Student: The target is an ester cyclase: MNPGLHPSKVTAQFEPLIAAFPDWHWEIRNLTIEGDYLALHLRVTGTHRGTFQGVEPTGCRVTTSQFTLYHLVDGKFADVWDLVDTNSVIEQIEQGKAVL

The starting design is an 88-residue minibinder: MSYEERFLELVFGGFSEEKAQKFLESLKEEGIDLDDVQMLVLRNLYRFLKDYKDDPNSTDEEKIRRVNEVASAFFRLLMKIAIFKKNQ

Predicted structure:
Amino acid sequence: MNPGLHPSKVTAQFEPLIAAFPDWHWEIRNLTIEGDYLALHLRVTGTHRGTFQGVEPTGCRVTTSQFTLYHLVDGKFADVWDLVDTNSVIEQIEQGKAVL
Amino acid sequence: MSYEERFLELVFGGFSEEKAQKFLESLKEEGIDLDDVQMLVLRNLYRFLKDYKDDPNSTDEEKIRRVNEVASAFFRLLMKIAIFKKNQ
Repeated sequence: MNPGLHPSKVTAQFEPLIAAFPDWHWEIRNLTIEGDYLALHLRVTGTHRGTFQGVEPTGCRVTTSQFTLYHLVDGKFADVWDLVDTNSVIEQIEQGKAVL
Repeated sequence: MSYEERFLELVFGGFSEEKAQKFLESLKEEGIDLDDVQMLVLRNLYRFLKDYKDDPNSTDEEKIRRVNEVASAFFRLLMKIAIFKKNQ
């Protein structure tokens, strides 16, 4: 298992997403707590308003999944693992371009 | 009012990006370490979600909607802290 990231570095990973999708929104689909681990399955949505991975704004709404695992040690945040299905985002905004 | 109390009002009492920005600016003026704030926010998110999971009424649709509203505020605040720190 890969080591987790410091919280400040993990949340900074989302800066390109927030810049391209300023209305990025998280909805909890599933939540599991096991010991000092908190696992989240999130439905995430946004409107494509900025360039994302070389694709210029299309105005399309996207829906994708995010999985996040938090590890707390003695009530302190120790590690975060995040995965967002950005391949699905790319497919959706590229399809939105083609539909015009 | 402690910054913990101000943070709790922000996430539970009607979150907005403007209020979050003002909150973080005030903490910077007070010399509060934003790494400590980030950890406080994460600990409270954990407790909030654990309390929700342990609540026997957690499947009530109104409660589910409220939990997602508050969790969204927590997530937006965490992202804003990270951006605020990077731009400083």

How does it sit?

Tutor: All structures and binding outcomes here are computed, not measured. Binder helix 3 lies against target P7, L31, I33, L38 and F77. Helix 4 covers target T11, F14 and W26 and hydrogen-bonds to the backbone of P22, W24 and I28.

Student: Binder L49 packs against target L31, L38 and L40, and binder K53 hydrogen-bonds to L31's backbone. Can L49V+K53R out-bind this parent?

Tutor: No, it is predicted to fall short. No reliable pose emerges. Valine may be too short for those leucines, though arginine could also be responsible.

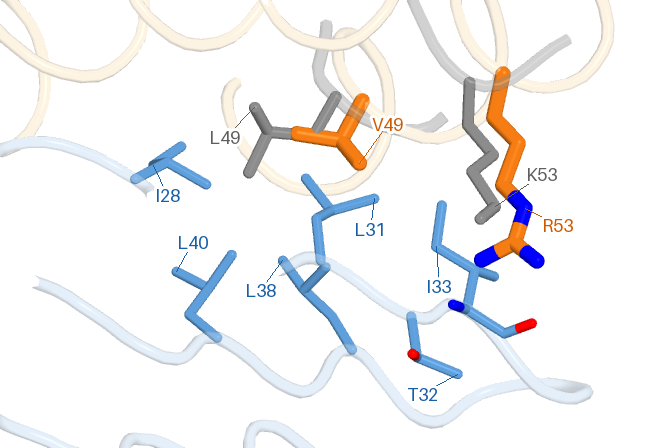
L49V+K53R near target L31, L38 and L40, with old side chains gray, new ones orange and target residues blue. In every panel, a dashed line is a polar contact in that particular model; only those that persist from model to model count as bonds in the text.

Student: Binder M39 touches target P7, K76 and F77, M79 touches target T11, F14 and W26, and K86 salt-bridges target E15. Does M39S+M79V+K86E strengthen binding?

Tutor: Yes, predicted binding is far stronger, and this becomes the parent. V79 keeps T11 and F14, S39 and E86 only graze the target, and binder S72 gains hydrogen bonds to target H25 and W26's backbone. Smaller side chains may let the helices settle closer, but no replacement can be credited alone.

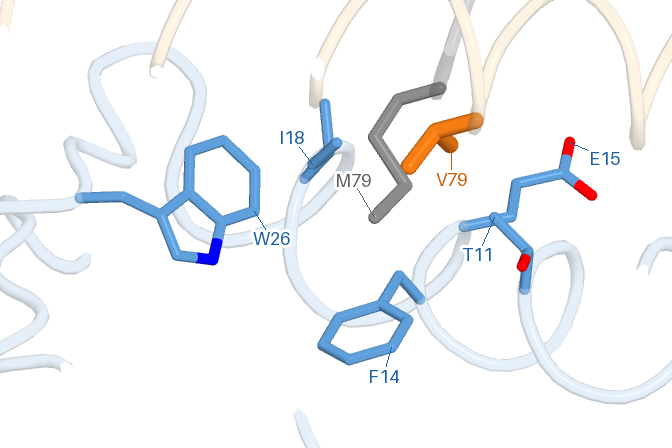
M79V beside target T11, F14 and W26.

Student: Binder R43 rests on target G75, and E86 grazes target K9 and A12. Does R43Q+E86Q disrupt association?

Tutor: No, modelled association is about the same, and the parent stays. Both glutamines merely brush the target, while binder F75 gains target L40. Neither charge seems essential.

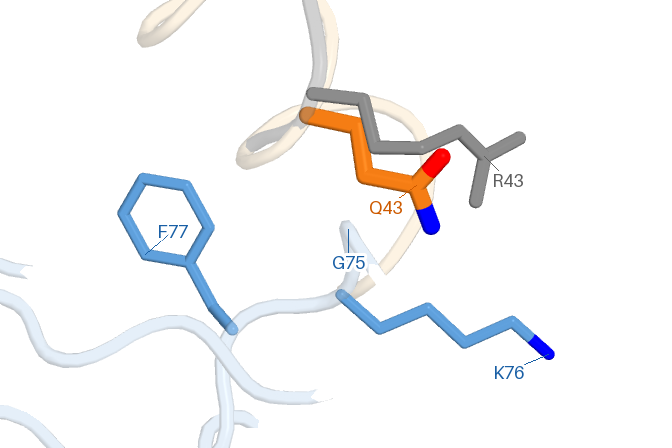
R43Q beside target G75, K76 and F77.

Student: Binder Y46 contacts target I33 and L38, F75 contacts target W26 and L42, and A82 contacts target S8 and T11. Can Y46F+F75R+A82V out-bind the parent?

Tutor: No, it falls far short in the prediction, with no dependable pose. Putting arginine's charge on a hydrophobic patch is a plausible cause.

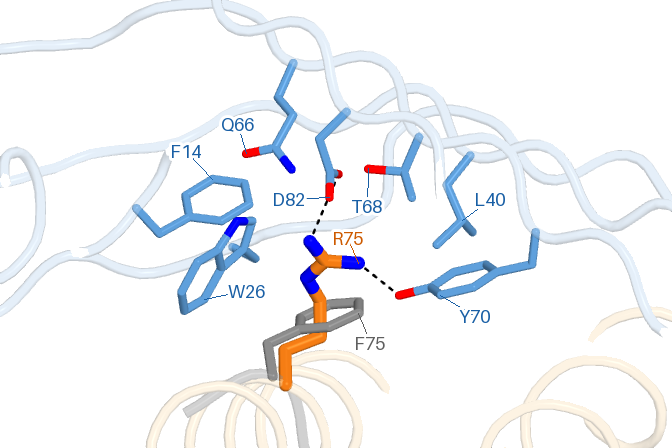
F75R near target W26, L40 and Y70.

Student: Binder L42 touches target F77, while N68 touches target E27 and hydrogen-bonds to I28's backbone. Does L42A+N68M strengthen binding?

Tutor: No, computed binding gets much weaker, and the placement is uncertain. Methionine cannot reproduce asparagine's hydrogen bond, which may be the cost.

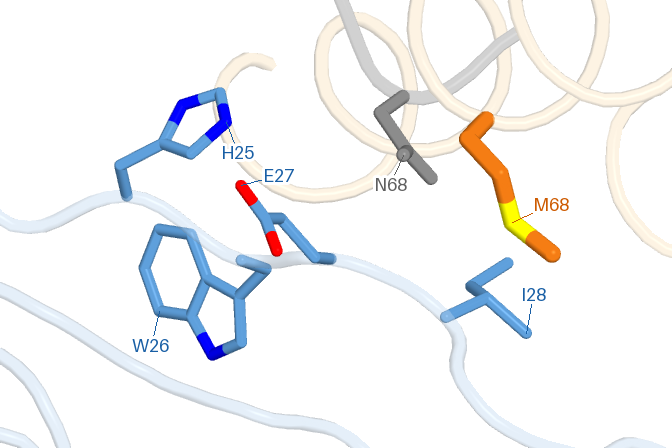
N68M beside target E27 and I28.

Student: Binder L45 grazes target Y70, Y46 meets target I33 and L38, and K85 meets target S8. Does L45I+Y46W+K85N disrupt association?

Tutor: Yes, severe disruption is predicted. Without a trustworthy pose, crowding by the larger tryptophan is only a guess.

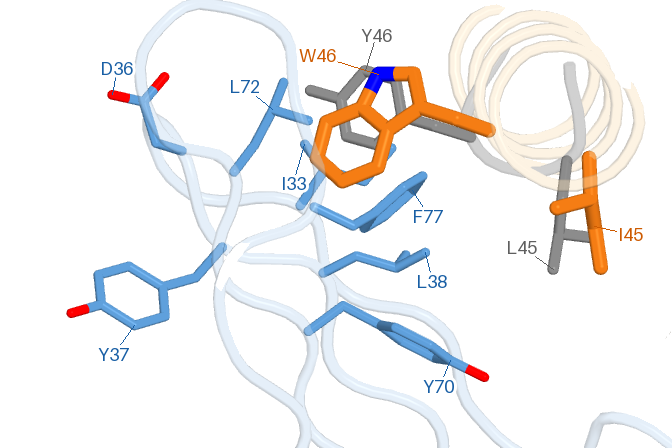
L45I+Y46W near target I33, L38 and Y70.

Student: Binder A71 brushes target I28, and S72 hydrogen-bonds to target H25 and W26. Can A71L+S72A out-bind the parent?

Tutor: No, it is expected to fall short. L71 packs against I28 and A72 against W26, but this apparently cannot repay the loss of serine's hydrogen bonds.

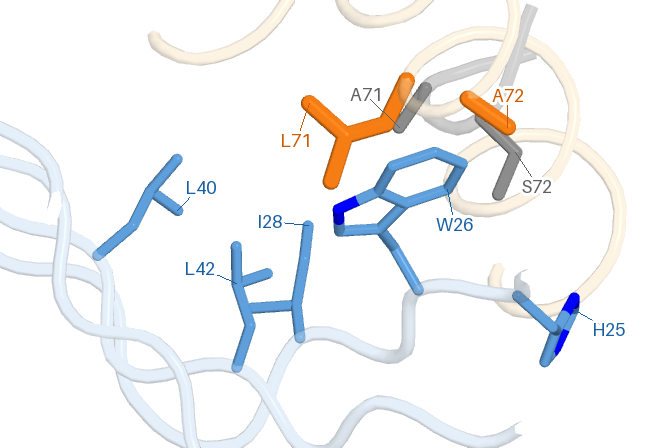
A71L+S72A beside target H25, W26 and I28.

Student: Binder S39 skims target K76, and L49 sits on target L31 and L38. Does S39D+L49Q strengthen binding?

Tutor: No, predicted binding drops sharply, leaving no clear pose. Polar glutamine probably suits those leucines poorly, and aspartate's charge may add a penalty.

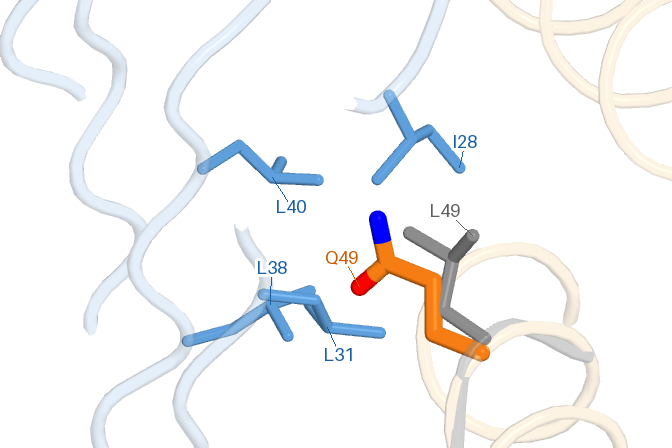
L49Q laid onto the parent's pose, near target L31, L38 and L40.

Student: Binder L42 meets target F77, L45 grazes target Y70, and K50 meets target I33. Does L42E+L45V+K50M disrupt association?

Tutor: Yes, modelled association weakens. E42 hydrogen-bonds to F77's backbone, V45 touches F77, and M50 keeps I33. However, binder L49 loses target L31 and binder F75 loses target L42, so lost hydrophobic packing may outweigh the new bond.

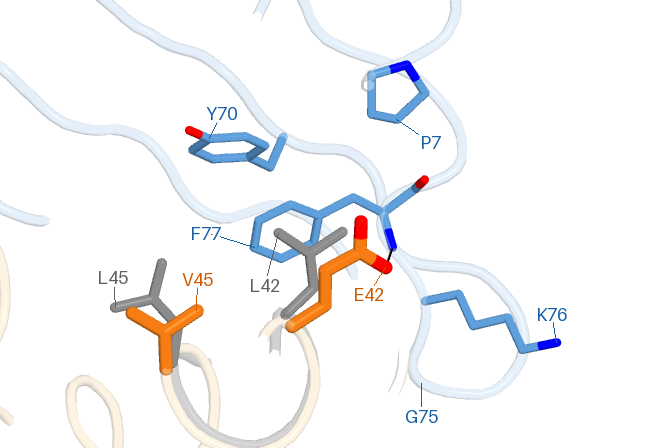
L42E+L45V near target Y70 and F77.

Student: Binder N68 bonds to target I28's backbone, and E86 skims target K9 and A12. Can N68Y+E86L out-bind the parent?

Tutor: No, it is predicted to fall far short, and cannot be placed reliably. Both mutants lacking N68 fare badly, suggesting that its small amide suits this target strand.

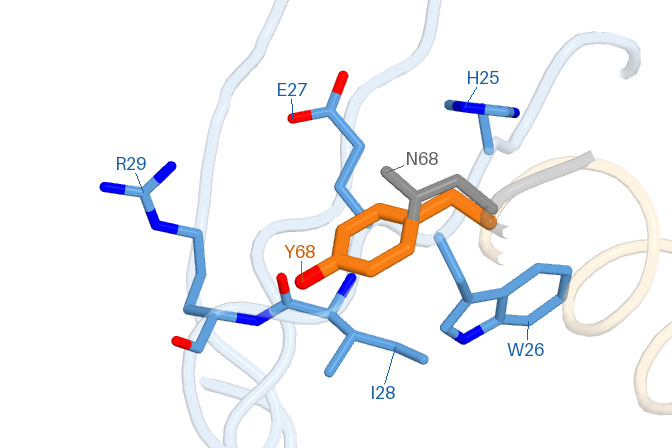
N68Y laid onto the parent's pose, beside target E27 and I28.

Student: Binder Y46 touches target I33 and L38, K53 touches target L31 and I33, and F75 touches target W26 and L42. Does Y46W+K53A+F75R strengthen binding?

Tutor: No, computed binding is far weaker, with no settled pose. Y46W and F75R each recur from poor mutants, so bulk and buried charge both remain suspects.

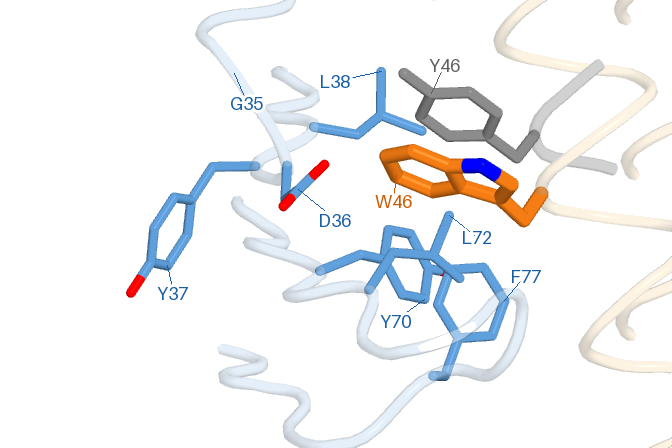
Y46W near target G35, L38 and L72.

Student: Binder L49 covers target L31 and L38, and F75 covers target W26 and L42. Does L49A+F75W disrupt association?

Tutor: Yes, predicted association suffers greatly. The contacts are unresolved, but alanine may leave a gap on one patch while tryptophan overfills the other.

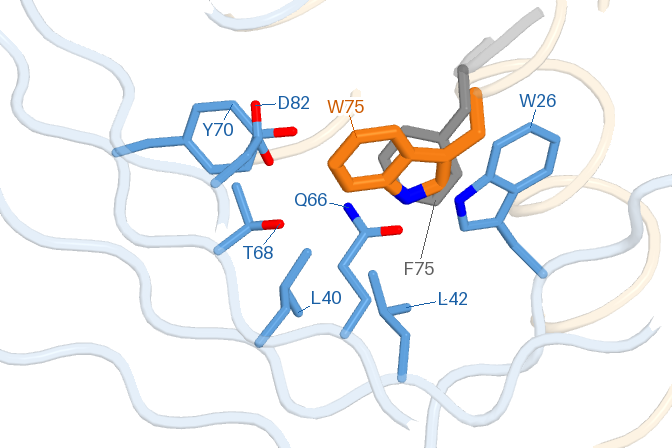
F75W near target W26, L42 and Y70.

Student: Binder D35 grazes target H6, and I83 leans on target E15. Can D35A+I83S out-bind the parent?

Tutor: No, it is expected to fall far short. A35 has no lasting contact, while S83 still touches E15 and adds a hydrogen bond to it. These contacts don't explain so large a loss.

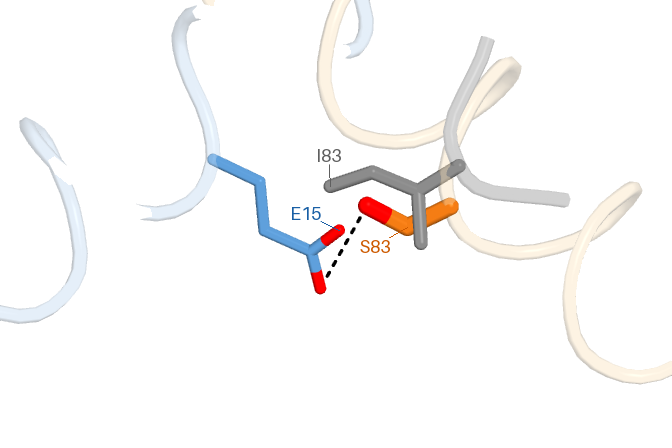
I83S beside target E15.

Student: Binder K50 touches target I33, A71 brushes target I28, and R76 hydrogen-bonds to the backbone of target P22 and W24. Does K50L+A71S+R76K strengthen binding?

Tutor: No, modelled binding gets much weaker, without a convincing pose. Lysine keeps the charge but may fail to bridge two backbone sites as arginine's forked tip does.

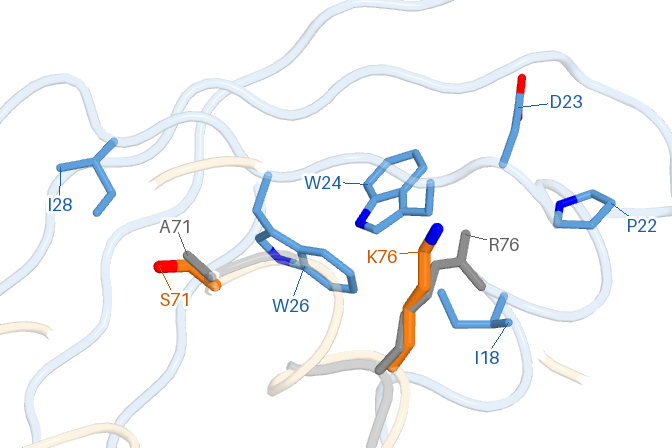
A71S+R76K near target P22, W24 and I28.

Student: Binder F75 rests on target W26 and L42, and L78 just reaches target T11. Does F75L+L78I disrupt association?

Tutor: No, predicted association is promoted, and this becomes the parent. L75 keeps both partners and adds target Y70, while I78 meets target Y70 and F77. Binder S39 gains a bond to F77's backbone, though S72 loses its bond to target H25. The aliphatic pair may fit better among the target's rings.

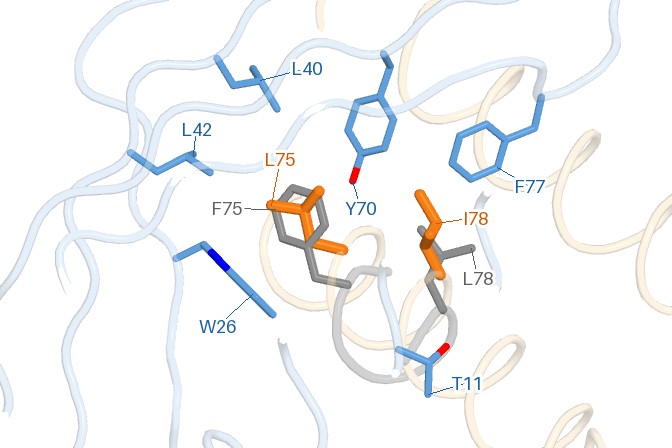
F75L+L78I among target W26, L42, Y70 and F77.

Student: Binder L49 now touches target I28, L31 and L38, and N68 still bonds to I28's backbone. Can L49V+N68M out-bind the parent?

Tutor: No, the prediction puts it far behind, with no reliable pose. Shorter hydrophobic reach and a missing hydrogen bond would fit the earlier mutants at both positions.

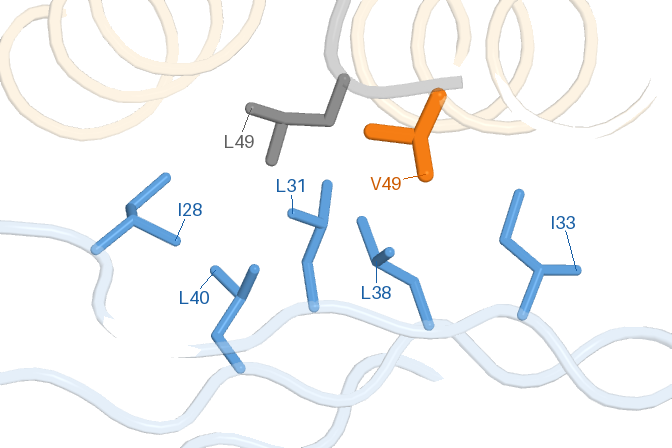
L49V near target I28, L31 and L38.

Student: Binder L45 contacts target L38, L75 contacts target W26, L42 and Y70, and A82 contacts target T11. Does L45T+L75M+A82S strengthen binding?

Tutor: No, computed binding falls steeply, and the pose is uncertain. Two hydroxyls at packing sites may be costly, or methionine may fit less snugly than leucine.

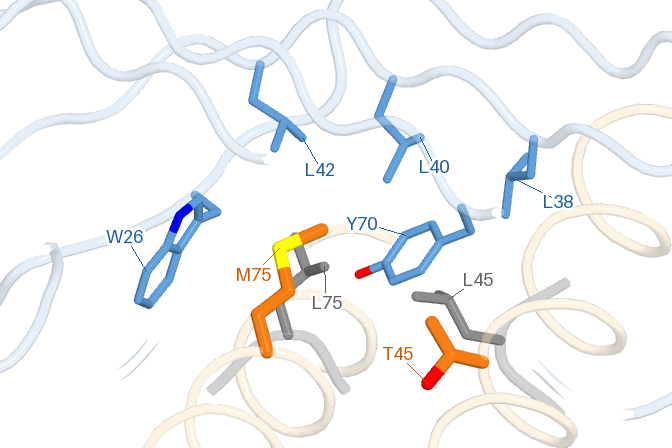
L45T+L75M near target W26, L38 and Y70.

Student: Binder Q38 touches target F77, and binder L42 touches target Y70, L72 and F77. Does Q38M+L42A disrupt association?

Tutor: No, modelled association improves, and both replacements are kept. M38 and A42 both meet F77. Binder L45 gains target Y70, Y46 regains target L38, and S39's backbone partner shifts to target G75. Alanine may let helix 3 seat closer. This also points to N68M as the trouble in L42A+N68M, although the parent differs.

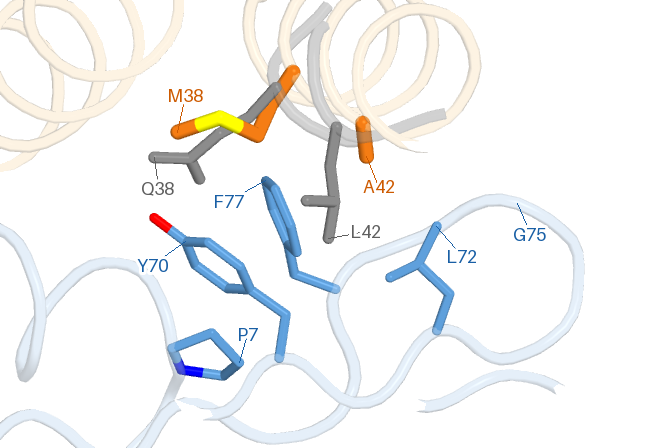
Q38M+L42A near target Y70, L72 and F77.

Student: Which design comes out best overall?

Tutor: That mutant, predicted to bind far better than the start. It carries Q38M+M39S+L42A+F75L+L78I+M79V+K86E: MSYEERFLELVFGGFSEEKAQKFLESLKEEGIDLDDVMSLVARNLYRFLKDYKDDPNSTDEEKIRRVNEVASAFLRLIVKIAIFKENQ

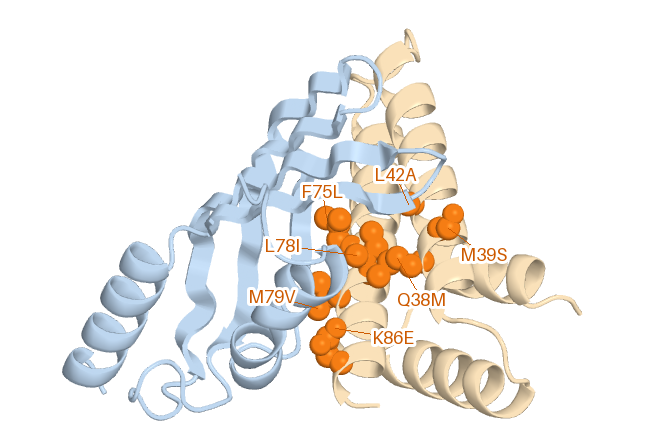
The whole final complex, with the target pale blue, the binder pale orange and side chains that differ from the start as orange spheres.

Student: What does this target want from a binder?

Tutor: The predictions favor moderately sized hydrophobic side chains: binder L45 and L49 on target L38 and L31, and binder L75, I78 and V79 among target W26, Y70, F77 and F14. They favor keeping Y46 against target I33 and L38, with M38 and the small S39 and A42 near target F77. Binder N68, S72 and R76 supply polar groups that hydrogen-bond to the target's backbone.

They disfavor removing those bonds, shorter or polar residues at binder position 49, tryptophan at 46, and charge or extra bulk at 75. Since every mutant combines replacements, each preference remains an inference.